Engineer: The target is an HTH marR-type domain-containing protein from Actinomycetes, and the stretch modelled may be one domain of it. Proteins of the MarR family are typically transcription regulators that bind DNA. The binder is a minibinder of 87 residues.
Target: MAEAQALSDDIGFLLSRVGGMVLGSVNKALVPTGLRVRSYSVLVLACEQAEGVNQRGVAATMGLDPSQIVGLVDELEERGLVVRTLDPSDRRNKLIAATDEGRRLRDDAKARVDAAHGRYFEGIPEAVVNQMRDTLQSIAFPAPPE
Starting binder: MLEELLRRVSPRARRAIREMARAIRSGASSGRLSSTLDIGYAINGLRIAHIDALDDVDEELFDELFRILMEIGERARRRHRRRLRRR

A model of the two together, with the target as the first chain:
């Protein structure tokens, strides 16, 4: 009883538990797209920039080893959703860029994911959800020092 | 208790869950998971790490799995603490 209360009051534990629940519901929502949460996340990042995103930067953003990203990118590329190109400013870098089909699937998948997320935030004021998002963004992606 | 849950899931989920159980037992036996909170964090982190293998594990089944993995970790933690007292 006391140990259960300590877990339920711990912000870190709450974040980890809700994170797992959200990821599970995202995977369920993504079944019709053939994506899973990790491949969907790579596709989202690839769609954020017209020129594509640095493959090592994707790994860093997702908190995964570069080897784990290779398999996810391979999956997306085989389906024609992304392409790998060389960074013209640094040929050692590979860029992952979404194709037109990749962008269309990302839009479909996003709609499904947003609907799944709505269940967790139903009844919570929009301002509270936005404040939570802003706070989590500042923690997860802090401004780099000068 | 774990084996009964394992019969109710796909072979892919079964393999992932066995890996999760081994990781929890190992972490608690070595002293890396030294509190109930440490074990809880580890269980949730392992869920996230294996999320793509757990398609057929809904929230109710995961709550059952969480309790089982917590018990595994707590037993291993208690055995580790007893070994330290002998030294």
């Amino acid at each position: 009883m006391a140990e259960a209360q300590a877990l339920s009051d711990d912000i870190g534990f709450l974040l980890s538990r809700v994170g797992g629940m959200v990821l599970g519901s995202v995977n369920k929502a993504l079944v019709p797209t053939g994506l899973r949460v990790r491949s969907y996340s790579v596709l989202v990042l690839a769609c954020e920039q017209a020129e594509g995103v640095n493959q090592r930067g994707v790994a860093a953003t997702m908190g995964l080893d570069p080897s784990q990203i290779v398999g996810l990118v391979d999956e997306l590329e085989e389906r024609g959703l992304v392409v790998r190109t060389l960074d013209p400013s640094d040929r050692r870098n590979k860029l992952i860029a979404a194709t037109d089909e990749g962008r269309r699937l990302r839009d479909d998948a996003k709609a499904r994911v947003d609907a799944a997320h709505g269940r967790y935030f139903e009844g919570i004021p929009e301002a509270v959800v936005n404040q939570m998002r802003d706070t989590l963004q500042s923690i997860a992606f802090p401004a780099p020092p000068e | 208790m774990l084996e009964e849950l394992l019969r109710r899931v796909s072979p892919r989920a079964r393999r992932a869950i066995r890996e999760m159980a081994r990781a929890i037992r190992s972490g608690a036996s070595s002293g890396r998971l030294s509190s109930t909170l440490d074990i809880g964090y580890a269980i949730n982190g392992l869920r996230i790490a294996h999320i793509d293998a757990l398609d057929d594990v809904d929230e109710e089944l995961f709550d059952e799995l969480f309790r089982i993995l917590m018990e595994i970790g707590e037993r291993a933690r208690r055995r580790h603490r007893r070994r330290l007292r002998r030294r």
Which surface does the binder cover?

Analyst: Mostly helical surface. It runs from target E3 and L7 past D10 to F13, S16 and R17, then over G19, G20, M21 and L23 to N27, with R36, V37 and R38 at one edge and Y120 nearby. So there is an acidic end, a middle of glycines and greasy side chains, and a basic edge. The binder's helix 3 supplies most contacts, helix 4 flanks it, and R12 reaches in from helix 2. Every verdict here comes from interface scores computed on predicted structures, not from measurement, so whether any design really binds is unknown.

Engineer: The starting binder is the first template. What about A49R+F66M, on helices 3 and 4?

Analyst: In the template, A49 only grazes target R38, while F66 packs against target F13. The variant is computed to be neutral, so the template stays. M66 still covers F13, and R49 gains nothing firm near R38. One greasy side chain probably substitutes for another here, though the pair is not separated.

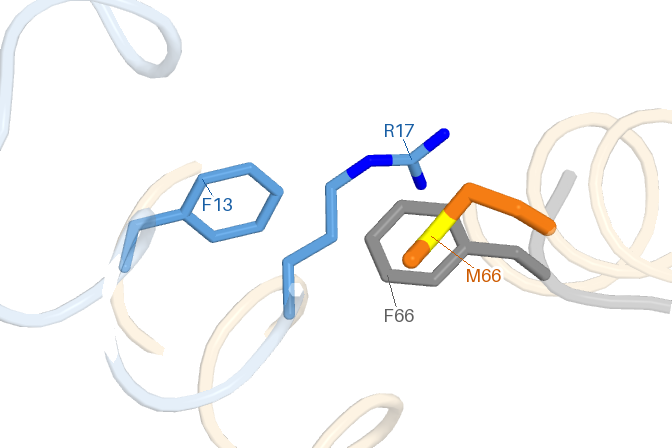
F66M beside target F13 and R17, with the old side chain in gray, the new one in orange and the target's residues in blue. The close-ups each come from a single predicted structure, whose polar contacts are dashed; the discussion ignores those that don't recur across predictions.

Engineer: Next, I51V+E59I. What do those positions do?

Analyst: I51, on helix 3, packs against target L23, and E59, on helix 4, lies against target M21. By the score the variant is far inferior, and the template is kept. The model finds no reliable placement for it, so there are no new contacts to read. One possible factor is that I59 gives up a polar group, but the blame can't be divided.

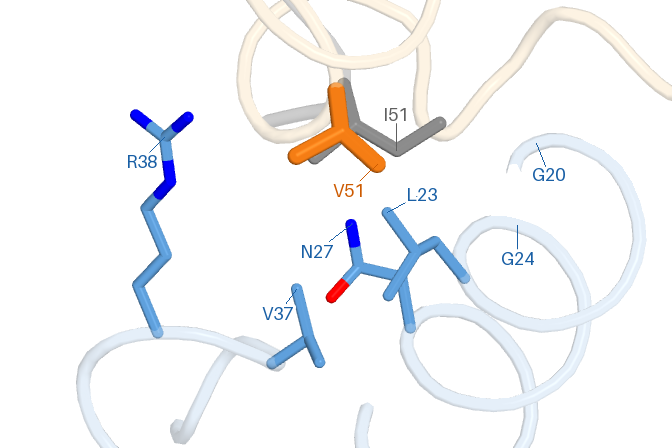
I51V with the nearby target residues, including L23, N27 and V37.

Engineer: And R12E+D63S?

Analyst: R12 sits close to target R36, positive beside positive. D63, on helix 4, forms a salt bridge with target R17. This variant scores level with the template, which remains in place. E12 comes only loosely near R36, and S63 loses the salt bridge. Perhaps easing one charge clash offsets losing one charge pair, but the two effects are not isolated.

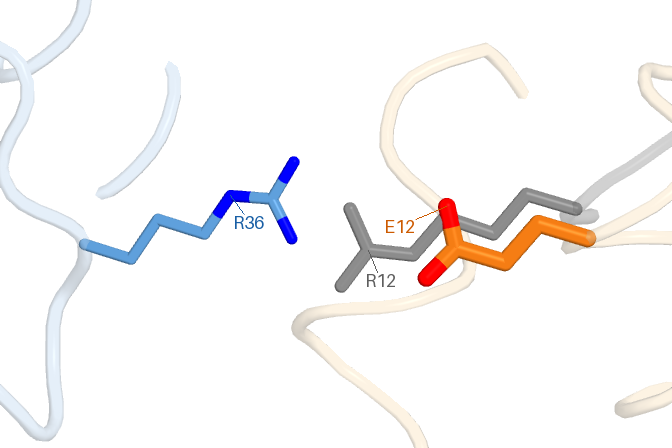
R12E and target R36.

Engineer: Now the middle of helix 3: N44Y+R47L.

Analyst: N44 hydrogen-bonds to target S16 and packs on S16 and R17. R47 lies over target G20. The variant is predicted to bind much more weakly, so it is dropped. No trustworthy pose emerges. Y44 is far bulkier than asparagine and L47 has no charge; either could contribute.

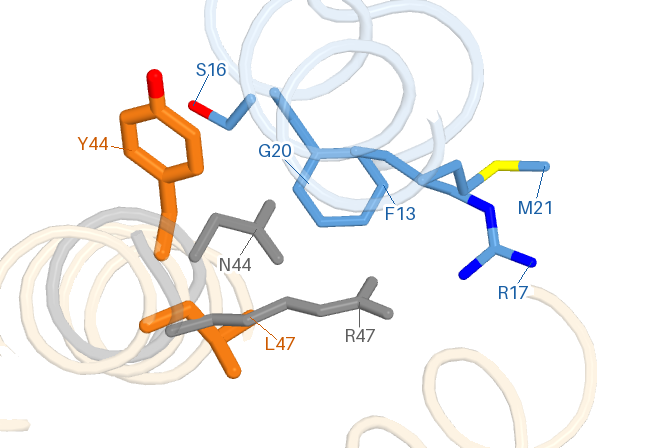
N44Y and R47L near target F13, S16, R17, G20 and M21.

Engineer: Try E59N alone.

Analyst: E59 packs on target M21 and makes no hydrogen bond in the template. This edit is predicted to strengthen binding, plainly rather than marginally, and the variant becomes the new template. N59 keeps its packing on M21 and adds hydrogen bonds to the M21 backbone, S25 and Y120. A neutral, polar side chain likely suits this mixed spot better than a charged one.

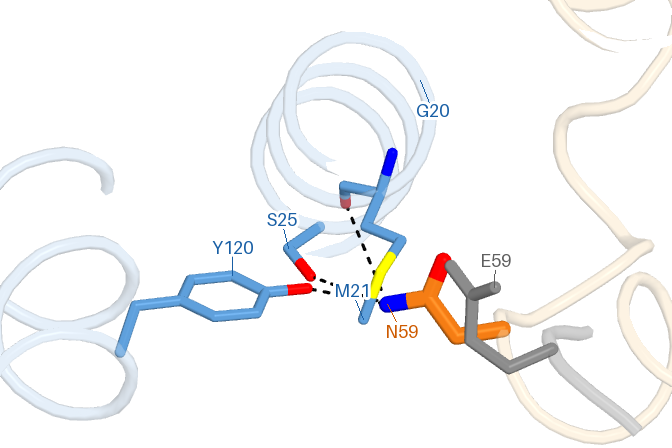
E59N with target G20, M21, S25 and Y120.

Engineer: With N59 in the template, what does D55A do?

Analyst: D55 is in the loop between helices 3 and 4, where it forms a salt bridge with target R36. Removing that acid is computed to be unfavorable, so the template keeps D55. A55 still packs on target N27 and R36, but alanine carries no charge to pair with the arginine, which probably explains the loss.

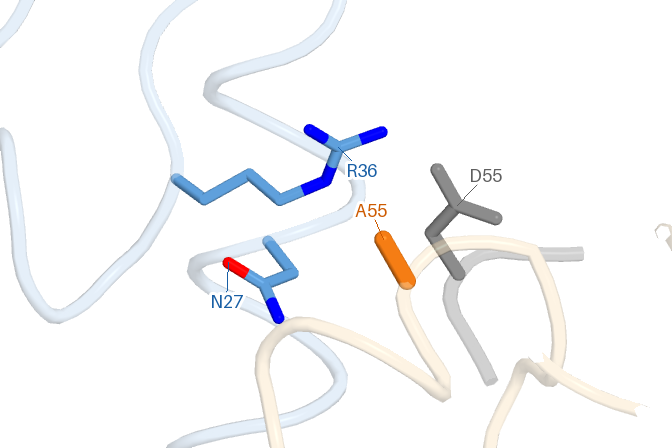
D55A beside target N27 and R36.

Engineer: N44 comes up again, this time alone, as N44H.

Analyst: Its job is unchanged: a hydrogen bond to target S16 and packing on S16 and R17. The variant is predicted to bind more weakly, and N44 stays. H44 touches F13, S16 and R17 but no longer hydrogen-bonds to S16. Elsewhere, D52 loses its hydrogen bond to target N27, while I51 picks up packing on V37. The larger ring apparently doesn't make up for the lost polar contacts.

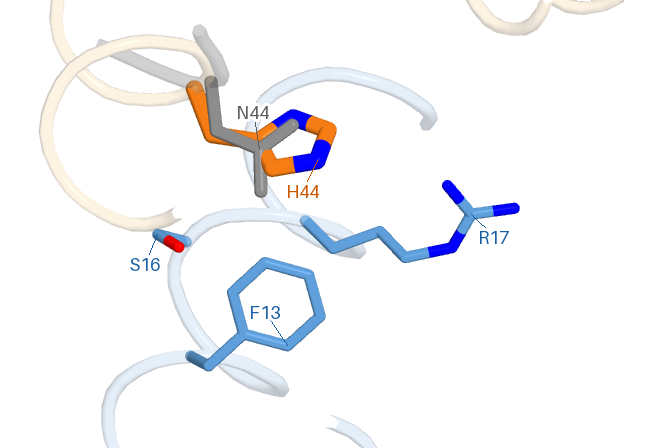
N44H with target F13, S16 and R17.

Engineer: At the start of helix 3, consider L37R+Y41R.

Analyst: L37 packs on target L7 and D10. Y41 hydrogen-bonds to D10 and to the backbone of F13, and packs on G12 and F13. Together the two edits are predicted to strengthen binding clearly, and both enter the template. R37 and R41 each form a salt bridge with D10 while keeping the packing of the residues they replace, though T36 loses its touch on L7. Positive charge facing an acid is the likely gain; which arginine matters more is unknown.

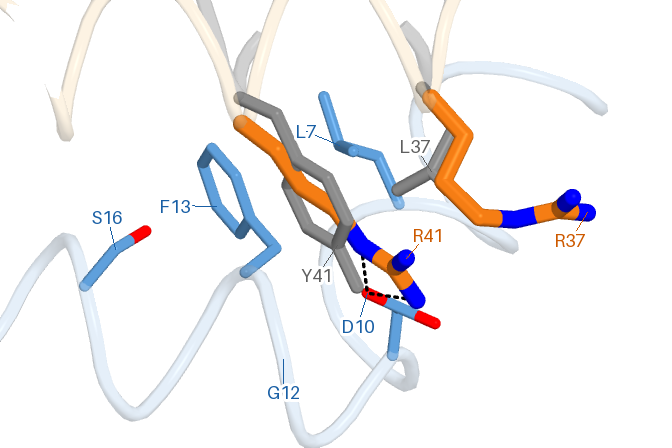
L37R and Y41R around target L7, D10, G12, F13 and S16.

Engineer: Back on helix 2, does R12K change anything?

Analyst: R12 still sits near target R36 with the same sign of charge. The score barely distinguishes the variant from the template, which is retained. K12 leaves the positive pair as it was, a likely reason for so little change. D52 also loses a hydrogen bond from its backbone to R36, with no visible cost in the score.

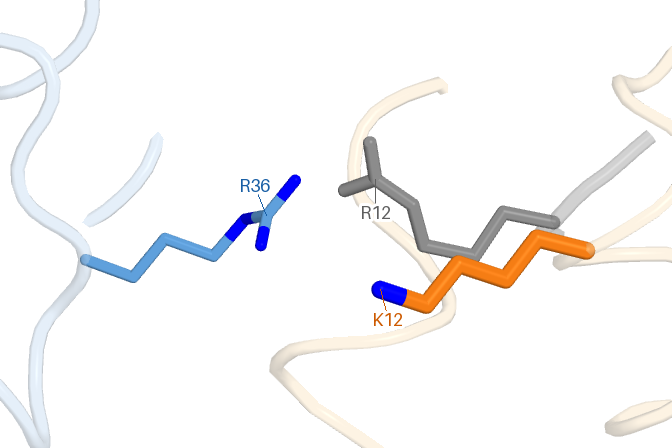
R12K and target R36.

Engineer: D55E+N59F next, in the loop and on helix 4.

Analyst: In this template D55 has only faint contact with target N27 and R36. N59 packs on M21 and hydrogen-bonds to Y120. The variant is computed to be strongly unfavorable, and neither edit is adopted. Its predicted position is too uncertain to interpret. F59 can't replace the polar contacts of asparagine, which may be part of the problem; the role of E55 is unclear.

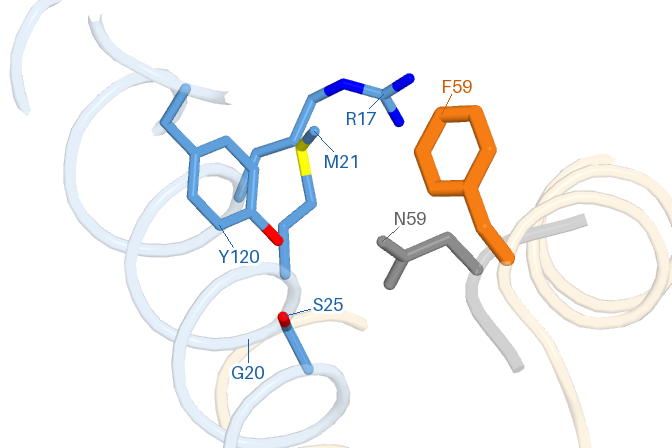
N59F with target R17, G20, M21, S25 and Y120.

Engineer: And T36D+R47M, both on helix 3?

Analyst: T36 hydrogen-bonds to target E3 and packs on it. R47 packs on G20 and hydrogen-bonds to its backbone. The pair is far inferior by the score, so the template stands. The model gives no dependable contacts for it. D36 would put a negative charge next to acidic E3, a plausible liability, but R47M changes at the same time.

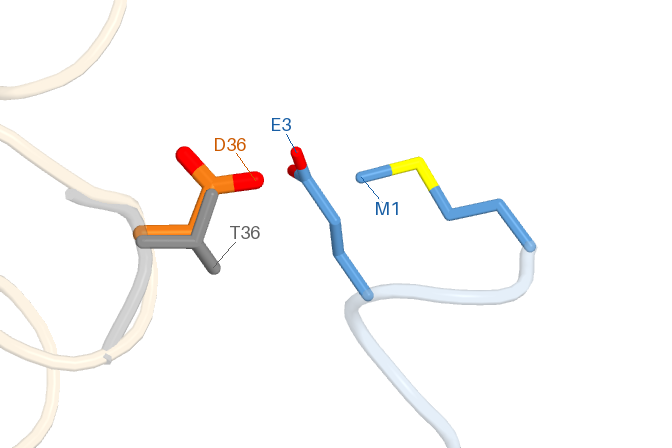
T36D, laid onto the earlier design's pose, with target M1 and E3.

Engineer: What about N44V+R47Y?

Analyst: These are the same two anchors: N44 on target S16 and R17, R47 on G20 and its backbone. Predicted binding weakens sharply, and the variant is set aside. Again no pose is firm enough to read. Valine has no polar group to offer S16, which fits the result, though Y47 may share the blame.

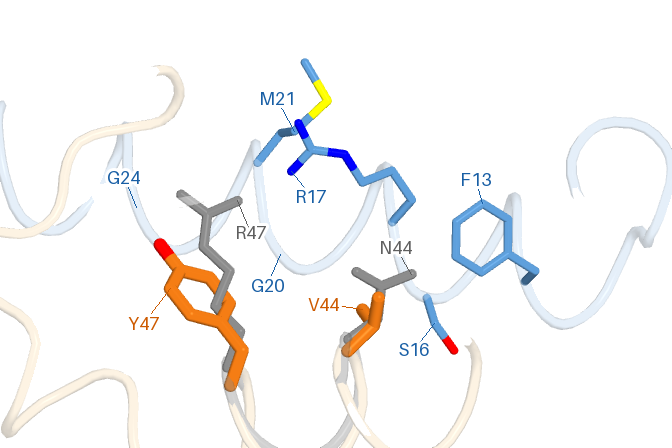
N44V and R47Y among target residues including F13, S16, R17, G20 and M21.

Engineer: R12E and D55A have each been tried, but not with each other. What about R12E+D55A?

Analyst: In the template R12 faces target R36 with like charge, and D55 only brushes N27 and R36. The combination is predicted to bind more tightly, by a plain margin, and it becomes the template. E12 now forms a salt bridge with R36, A55 packs on R36, and the D52 side chain gains a hydrogen bond to the backbone of R38. An acid at 12 probably serves R36 well enough to make the one at 55 dispensable, but R12E alone is untested.

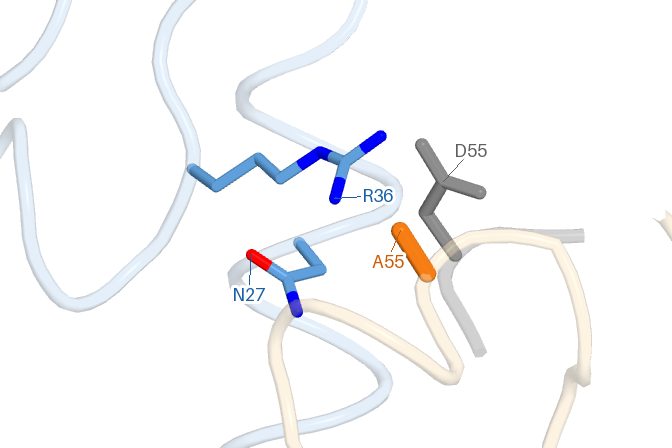
D55A beside target N27 and R36.

Engineer: On that template, N44S+D52L?

Analyst: N44 still holds target S16 and R17. D52 is busy: its side chain hydrogen-bonds to N27 and to the backbones of V37 and R38, its own backbone bonds to R36, and it packs on R36 and R38. The variant is predicted to bind far more weakly, so both residues stay. Its placement can't be trusted. Leucine can't make the side-chain hydrogen bonds of D52, a likely loss, but N44S is not separated from it.

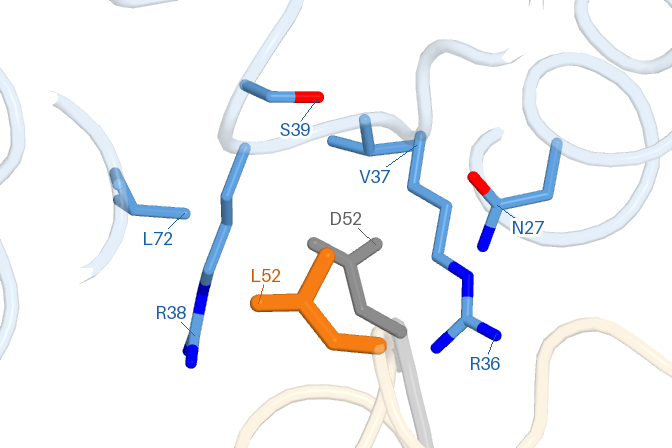
D52L, laid onto the earlier design's pose, with target residues including N27, R36, V37 and R38.

Engineer: A53E+R81L moves toward the edges. Any effect?

Analyst: A53, on helix 3, hardly meets target R36, and R81, far along helix 4, has no steady contact with the target. The score is essentially unchanged, and the template carries on. E53 comes only marginally near R36 and R38, and L81 still touches nothing. Edits with so little contact would be expected to matter little.

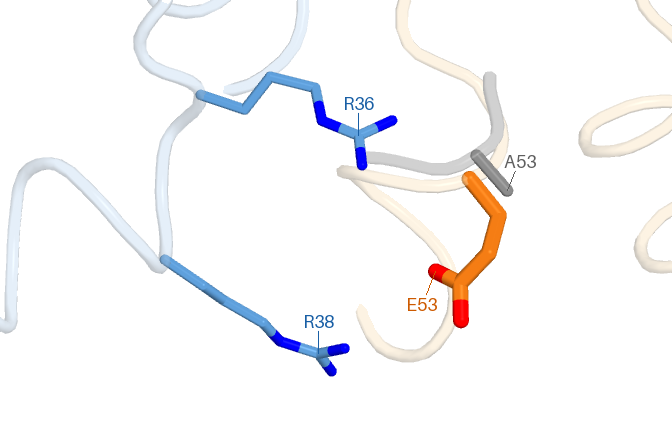
A53E near target R36 and R38.

Engineer: And R81L by itself?

Analyst: R81 has no steady partner on the target. This variant is on a par with the template, which is unchanged. L81 has no partner either. I48 loses its packing on target G19, and the contacts don't show why. Distance from the interface probably accounts for the flat result.

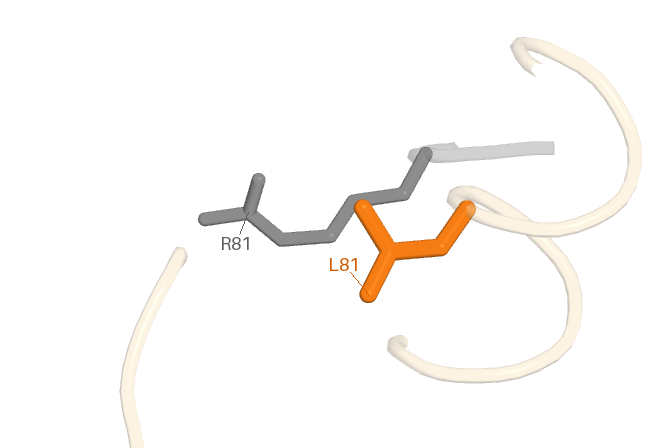
R81L, with no target residue close enough to be drawn.

Engineer: Then I48L+D63K, on helices 3 and 4?

Analyst: I48 packs on target G19, G20 and L23, and D63 holds its salt bridge with R17. The variant is computed to be highly unfavorable, and the template stays. No contacts can be read with confidence. K63 would set positive charge against R17, a probable penalty, though I48L may add to it.

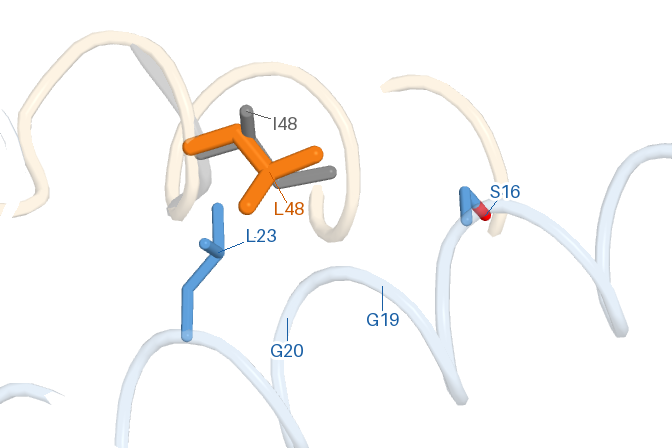
I48L, laid onto the earlier design's pose, with target S16, G19, G20 and L23.

Engineer: Which design stands at the end?

Analyst: The template from R12E+D55A, which also carries E59N and L37R+Y41R. It is predicted to bind far more tightly than the starting binder.
Final design: MLEELLRRVSPEARRAIREMARAIRSGASSGRLSSTRDIGRAINGLRIAHIDALADVDNELFDELFRILMEIGERARRRHRRRLRRR

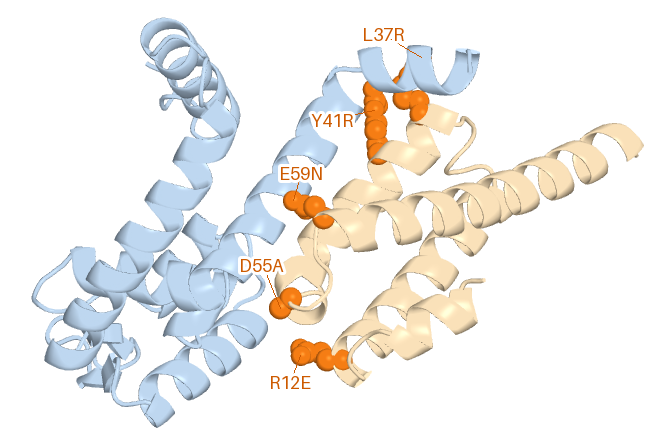
The whole final complex, with the target in pale blue, the binder in pale orange and the side chains that differ from the start as orange spheres.

Engineer: So what does this target want from a binder?

Analyst: The predictions favor matching its charges at both ends and keeping a precise polar and greasy core between them. Near target D10, they favor positive side chains at binder positions 37 and 41, tested only together. Near target R36, they favor an acid at 12, seen to help only alongside D55A; D55A without it scores worse on an earlier template.

In the core, asparagine at 44 is the safest choice: histidine alone is worse, and tyrosine, valine and serine all sit in failing pairs. At 59, asparagine beats glutamate directly, while isoleucine and phenylalanine appear only in poor pairs. R47 on G20, D52 on N27 and the 36–38 strip, and I48 and I51 around L23 also look worth keeping, though their replacements were never tested alone.

At 63, an acid suits target R17. Serine passes alongside R12E, but lysine belongs to a pair that scores far worse. Position 66 needs a greasy side chain over F13, and methionine seems tolerable. Avoid greasy replacements for the polar anchors, and be wary of an acid at 36 beside E3. Positions 53 and 81 offer little to gain.